Interviewer: The target is DNA polymerase III subunit gamma/tau from Actinomycetes: MDNLEAPTPQTSGSDLTLDAIKAEWNQLLDQLESRSRTLWLIFFDARLASFDGEVLKLDFRDADKFSTSHDFAFVRDQSKLAILEEIALSIYKVPIKIEVLEFNK

The starting nanobody, numbered sequentially, is: QVQLVESGGGLVQPGGSLRLSCVASGFTFSSYTMNWFRQAPGKEREFVAGVSSTGSSTYYADSVKGRFTVSRDDAKNTVYLQMNSLKPEDTGVYYCKRPYNGDVPPLWGQGTQVTVSS

Predicted starting complex, target first:
Amino acid sequence: MDNLEAPTPQTSGSDLTLDAIKAEWNQLLDQLESRSRTLWLIFFDARLASFDGEVLKLDFRDADKFSTSHDFAFVRDQSKLAILEEIALSIYKVPIKIEVLEFNK
Amino acid sequence: QVQLVESGGGLVQPGGSLRLSCVASGFTFSSYTMNWFRQAPGKEREFVAGVSSTGSSTYYADSVKGRFTVSRDDAKNTVYLQMNSLKPEDTGVYYCKRPYNGDVPPLWGQGTQVTVSS
Repeated sequence: MDNLEAPTPQTSGSDLTLDAIKAEWNQLLDQLESRSRTLWLIFFDARLASFDGEVLKLDFRDADKFSTSHDFAFVRDQSKLAILEEIALSIYKVPIKIEVLEFNK
Repeated sequence: QVQLVESGGGLVQPGGSLRLSCVASGFTFSSYTMNWFRQAPGKEREFVAGVSSTGSSTYYADSVKGRFTVSRDDAKNTVYLQMNSLKPEDTGVYYCKRPYNGDVPPLWGQGTQVTVSS
């Protein structure tokens, strides 16, 4: 019997918690900055709204309510979120998905 | 205990300069991006400048670019705003802000008044 995923993949998520993500978030932002000042500017002022074990949701409502910050809402696309996910994997050692909370008002 | 205190505001003529300071206490200052905002009477607060936790990235509102310089001194837990070539439209209360970090809400200082008038 050669099924030897001994740590059986019985979870579809990770043991990572929102508190653990928060604890290292500044390190994530520092790595983002070293890679691209523009990406850091786009993402630095996020509230970490929720994490369900797979998906981290970012809330930019505080950032976007001030006049200068409104320009960034449309540039937070999937390709830039993928870069955040890449950095997050290097820090947290488990893959997470990162999404932006959207508010249609 | 956790607080931001701005200083260095005052009355200055157009074309003049001021340097604002914001002293942080009660948290690990070197871990945070720090921002400057301003508010004119009857208007909402607007972003002015920011500096990353490492100090290597700065960014500015278009209206102040080339005239204002943000910096930080982590040994003194202080963020600065050097304001040159001041204009009447720069008049307002200037606030420093510590942005969100996870569940840690934004922190605002009490503000310092800057008045640019002949």

All structures and binding effects here are computed predictions, not measurements.

What does S31G do in the binder's CDR1?

Designer: Ser31 only grazes the target's Asn26, and the substitution is predicted to leave stability about the same. Glycine hydrogen-bonds to Asn26 through its backbone, suggesting the side chain matters little. The starting design remains the reference, our best so far.

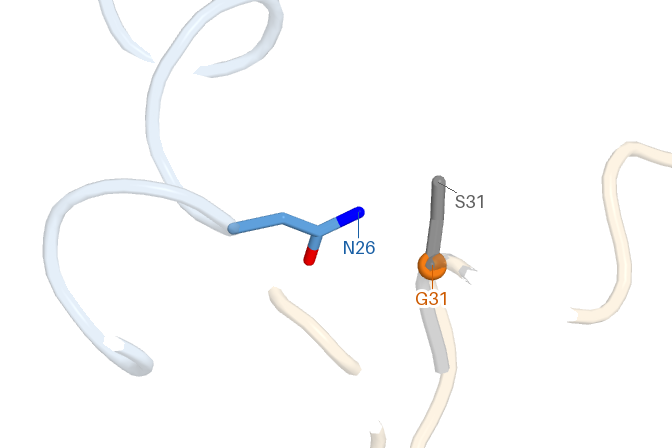
S31G beside Asn26, with the old side chain gray, the new one orange and target residues blue. Each close-up shows one of several predicted models, with close polar atoms joined by dashes; the text counts only contacts that most of the models share.

Interviewer: And S53N, in CDR2?

Designer: Ser53 hydrogen-bonds to the target's Asp30. This mutant is predicted to stabilize the complex and becomes the reference. Asparagine only brushes Asp30, but the binder's Gly102 gains a backbone-to-backbone hydrogen bond with the target's Leu48, so the benefit may be indirect.

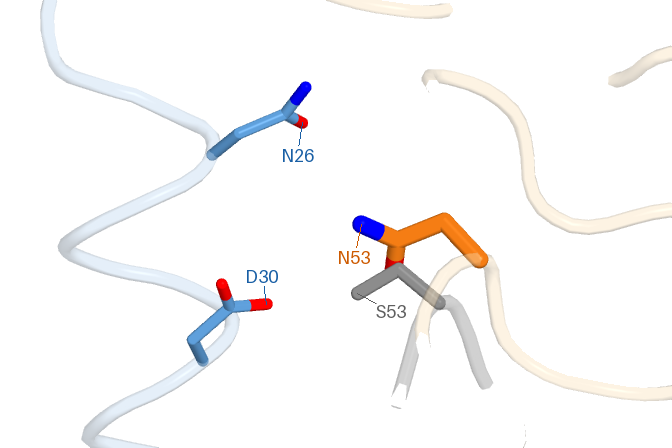
S53N with the target's Asn26 and Asp30.

Interviewer: What about Y100R, in CDR3?

Designer: Tyr100 packs against the target's Ala46, Arg47 and Asp62. Arginine is predicted to destabilize the complex greatly. No reliable binding arrangement emerges, perhaps because the ring is lost and a positive charge arrives beside Arg47.

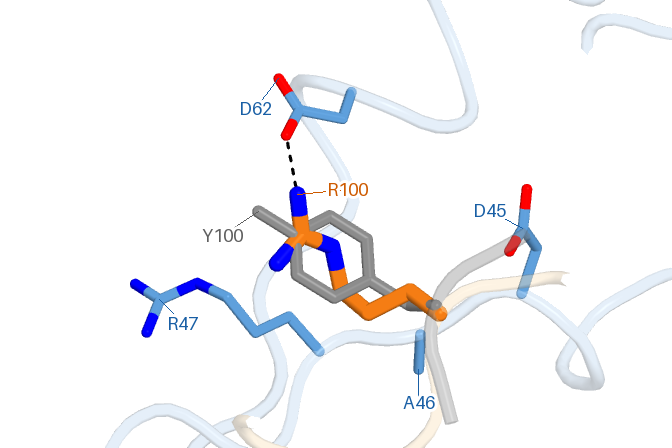
Y100R with the target's Asp45, Ala46, Arg47 and Asp62.

Interviewer: How does P106Y fare?

Designer: Pro106, in CDR3, lightly touches the target's Asp62. The prediction is a less stable complex. The new tyrosine packs against Asp62 and hydrogen-bonds to it, but the binder's Tyr100 loses its packing there, so the two may compete.

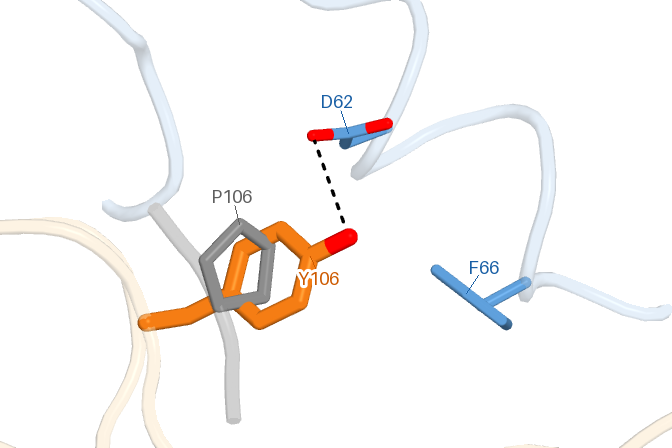
P106Y with the target's Asp62 and Phe66.

Interviewer: What happens with Y100K?

Designer: This replaces the ring lying against the target's Ala46, Arg47 and Asp62, and strong destabilization is predicted. The binder's placement is too uncertain to read contacts from. Like arginine, lysine is probably a poor stand-in for a flat aromatic surface.

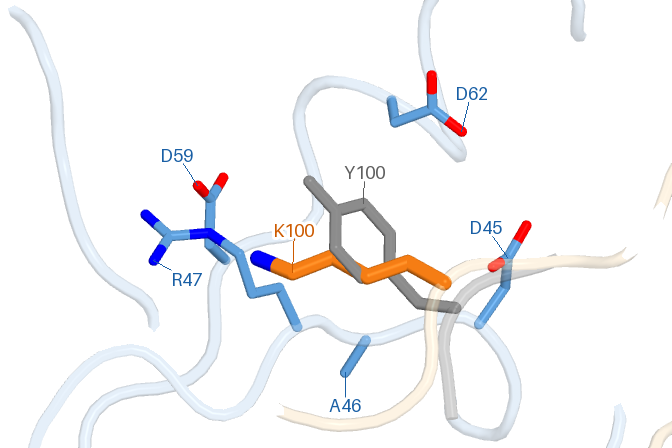
Y100K laid onto the earlier design's pose, with the target's Asp45, Ala46, Arg47, Asp59 and Asp62.

Interviewer: And S56A, in CDR2?

Designer: Ser56 hydrogen-bonds to the target's Glu33. Alanine is predicted to stabilize the complex, so it joins the reference. It hardly reaches Glu33, and the contacts don't explain the gain. The lost bond may be redundant, since the binder's Ser52, Thr54 and Ser57 also bond to that carboxylate.

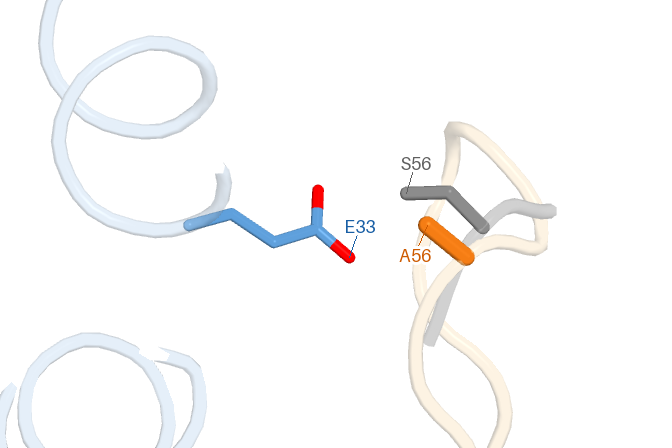
S56A with the target's Glu33.

Interviewer: What about its neighbor, with S57T?

Designer: Ser57 bonds to the target's Glu33 through both backbone and side chain, and packs against Arg37 and Trp40. A more stable complex is predicted, making this mutant the reference. Threonine keeps all those contacts, and the binder's Thr54 now packs against Glu33 too. The added methyl may steady the loop while preserving the hydroxyl.

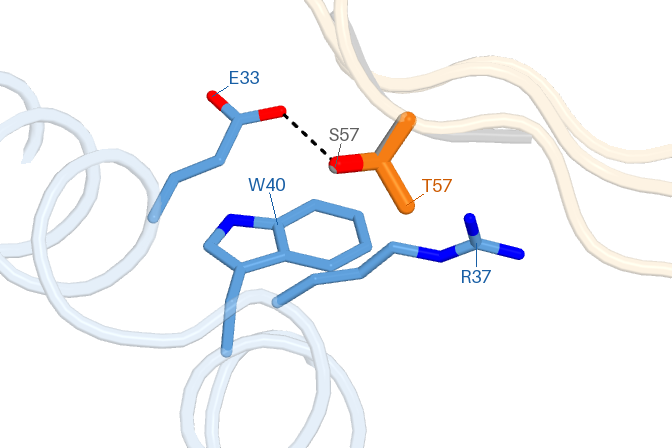
S57T with the target's Glu33, Arg37 and Trp40.

Interviewer: What does Y100R do on this updated reference?

Designer: Tyr100 still rests on the target's Ala46, Arg47 and Asp62, and arginine is again predicted to destabilize the complex severely. No dependable pose results, so the CDR2 gains apparently cannot make up for the ring.

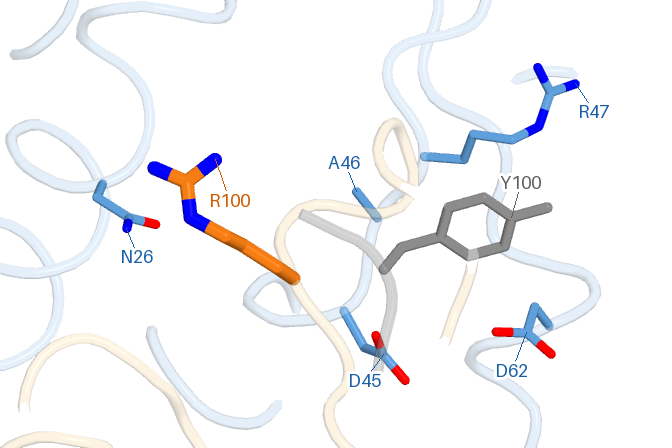
Y100R with the target's Asn26, Asp45, Ala46, Arg47 and Asp62.

Interviewer: And T54I?

Designer: Thr54, in CDR2, hydrogen-bonds to the target's Glu33 and packs against it. The predicted destabilization is large. Isoleucine scarcely contacts Glu33, and the binder's Asn53 loses a hydrogen bond it makes to Asp30 in the current reference. A hydrocarbon side chain probably suits this acidic stretch of helix poorly.

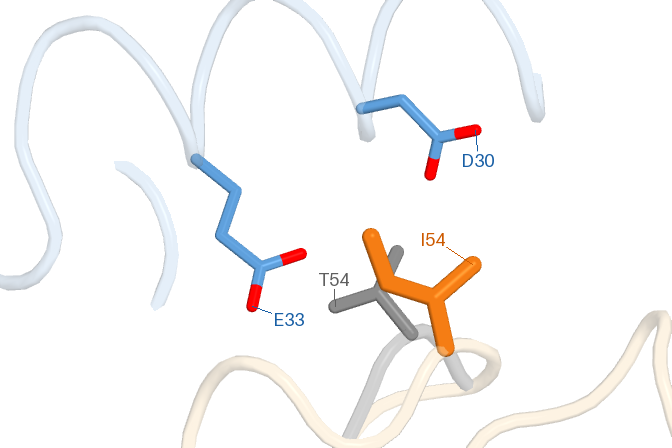
T54I with the target's Asp30 and Glu33.

Interviewer: How about D103E, in CDR3?

Designer: Asp103 packs against the target's Lys22 and forms a salt bridge with it. Glutamate is predicted to destabilize the complex. It keeps both contacts, but the longer side chain comes near the target's Asp19, where like charges probably repel.

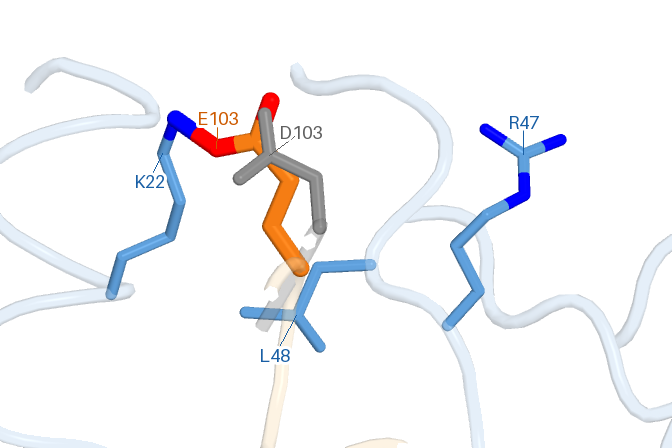
D103E with the target's Lys22, Arg47 and Leu48.

Interviewer: What comes of Y59V?

Designer: Tyr59, in CDR2, covers the target's Trp40, Leu41 and Phe44. With valine, predicted stability falls sharply. Only the Leu41 contact survives, so valine seems too short to span this hydrophobic patch. The binder's Phe47 also loses a backbone hydrogen bond with the target's Ser67, while Tyr100 gains one with the target's Asp45.

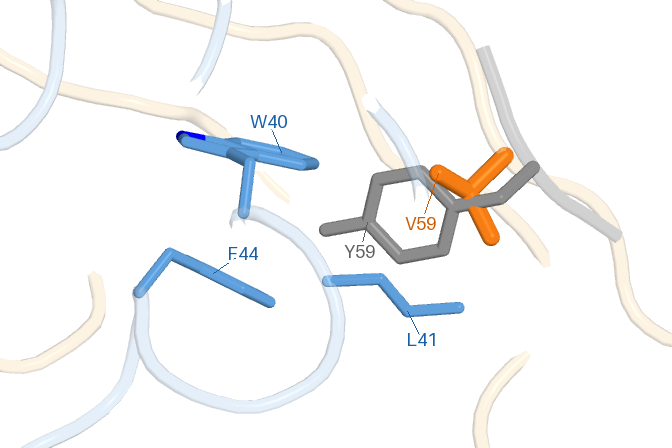
Y59V with the target's Trp40, Leu41 and Phe44.

Interviewer: And A56T?

Designer: Ala56 just skims the target's Glu33. Predicted stability is essentially unchanged, so alanine stays. Threonine hydrogen-bonds to Glu33 and, through its backbone, to Arg37, and the binder's Tyr100 gains the Asp45 bond. With serine also offering no advantage, hydrogen bonding at this position seems dispensable.

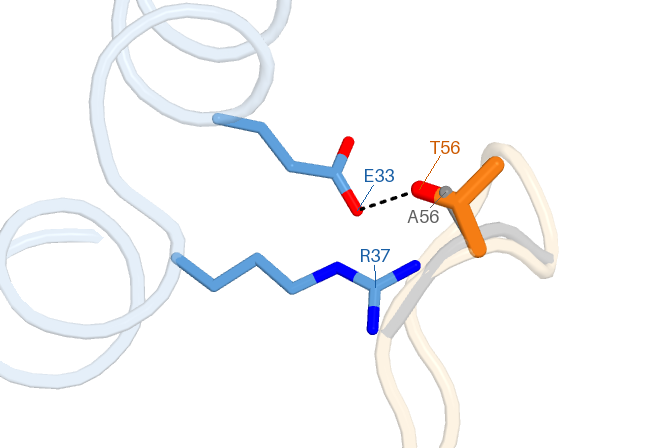
A56T with the target's Glu33 and Arg37.

Interviewer: What about N35S, in CDR1?

Designer: Asn35 has no consistent contact with the target. The substitution is predicted to destabilize the complex markedly. Serine makes no lasting contact either, but the binder's Phe47 loses its bond to Ser67, and Thr54 its packing against Glu33. Asn35 may support the binding surface from within the nanobody.

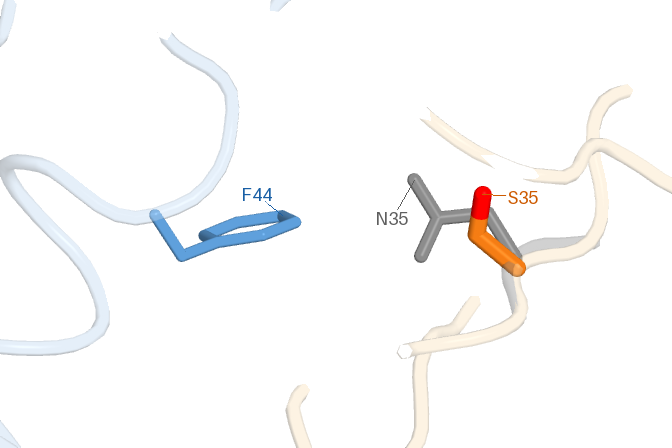
N35S with the target's Phe44.

Interviewer: And N101S, in CDR3?

Designer: Asn101 hydrogen-bonds to the target's Asn26. Serine is predicted to make the complex less stable. It barely reaches Asn26, and the binder's Tyr100 loses its packing against Ala46. The longer amide probably helps hold the loop in place.

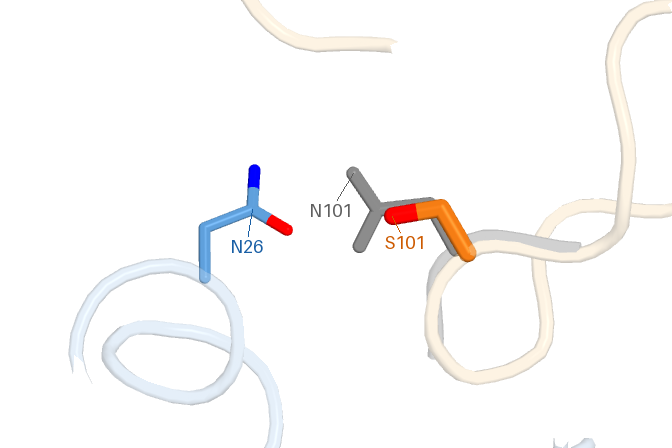
N101S with the target's Asn26.

Interviewer: What does T54K do?

Designer: It removes the threonine that bonds to and packs against the target's Glu33. Destabilization is predicted, though less than with isoleucine. Lysine instead packs against Asp30 and forms a salt bridge with it, and the binder's Tyr100 gains the Asp45 bond. Both replacements at 54 give up the Glu33 hydrogen bond, which seems worth more than these gains.

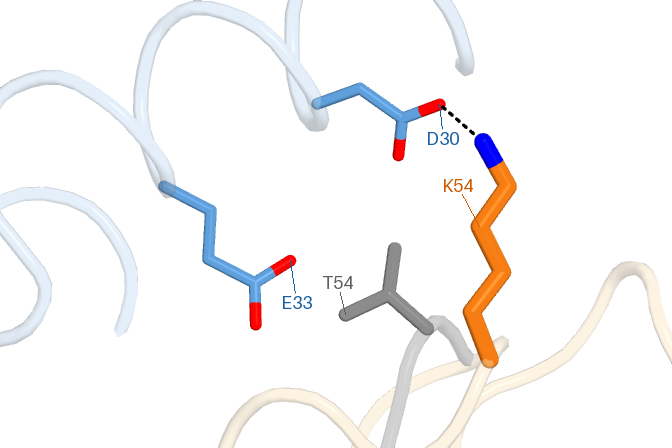
T54K with the target's Asp30 and Glu33.

Interviewer: How does T58Y fare, in CDR2?

Designer: Thr58 makes no persistent target contact in the reference. The mutant is predicted to be about as stable and isn't kept. Tyrosine finds no partner either, which probably explains the tolerance. The bond from the binder's Tyr100 to Asp45 appears again, without evident benefit.

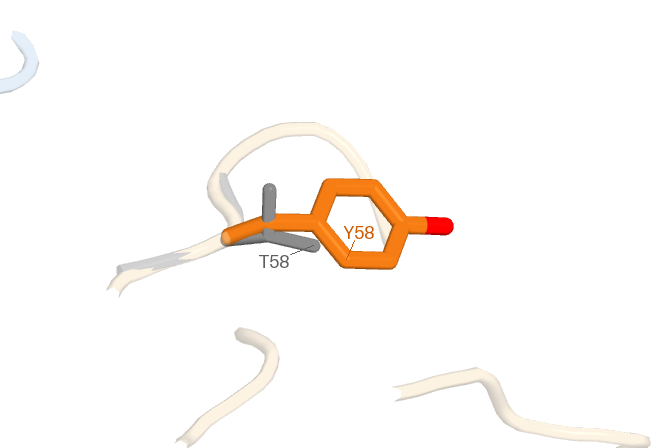
T58Y, with no target residue close enough to draw.

Interviewer: And N53R?

Designer: Asn53 hydrogen-bonds to the target's Asp30 in the reference. Arginine is predicted to stabilize the complex and is carried forward. It forms a salt bridge with Asp30 and packs against Asn26. That apparently outweighs the contacts lost by the binder's Phe47 with Ser67, Thr54 with Glu33 (packing only) and Tyr100 with Ala46.

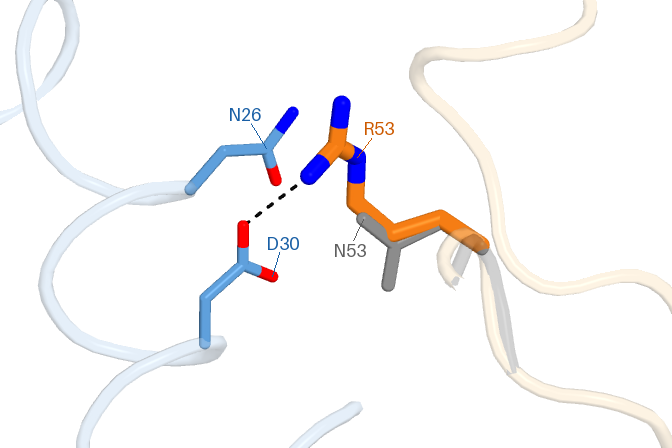
N53R with the target's Asn26 and Asp30.

Interviewer: Which design is best overall?

Designer: That mutant, which differs from the start by S53R, S56A and S57T. It is predicted to form a far more stable complex, with a confidently modelled interface: QVQLVESGGGLVQPGGSLRLSCVASGFTFSSYTMNWFRQAPGKEREFVAGVSRTGATTYYADSVKGRFTVSRDDAKNTVYLQMNSLKPEDTGVYYCKRPYNGDVPPLWGQGTQVTVSS

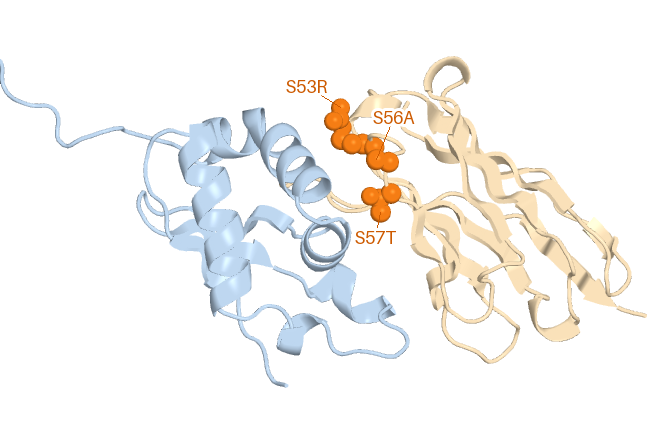
The final complex, with the target pale blue, the binder pale orange and side chains that differ from the start as orange spheres.

Interviewer: What does this target want from a binder?

Designer: Along the target's acidic helix, the predictions favor arginine at binder position 53 for Asp30, and small hydroxyl side chains for Glu33: Ser52, Thr54 and Thr57. Alanine suffices at 56.

They favor aromatic cover elsewhere. Tyr59, alongside Thr33 and Pro99, covers the target's Trp40, Leu41 and Phe44 patch, and Tyr100 lies against the target's Arg47 and Asp62. The framework's Phe37, Arg45 and Trp108 pack against the target's Phe66, and Lys97 pairs with Asp62, though none of these four was varied. The predictions also favor Asn101 for the target's Asn26, the short Asp103 for Lys22, and keeping Asn35 despite its lack of contacts.

They disfavor arginine or lysine at 100, a short side chain at 59, losing the hydroxyl at 54, a longer acid at 103 and a bulky ring at 106. A new hydrogen bond or salt bridge is not enough by itself, especially when it displaces an existing contact.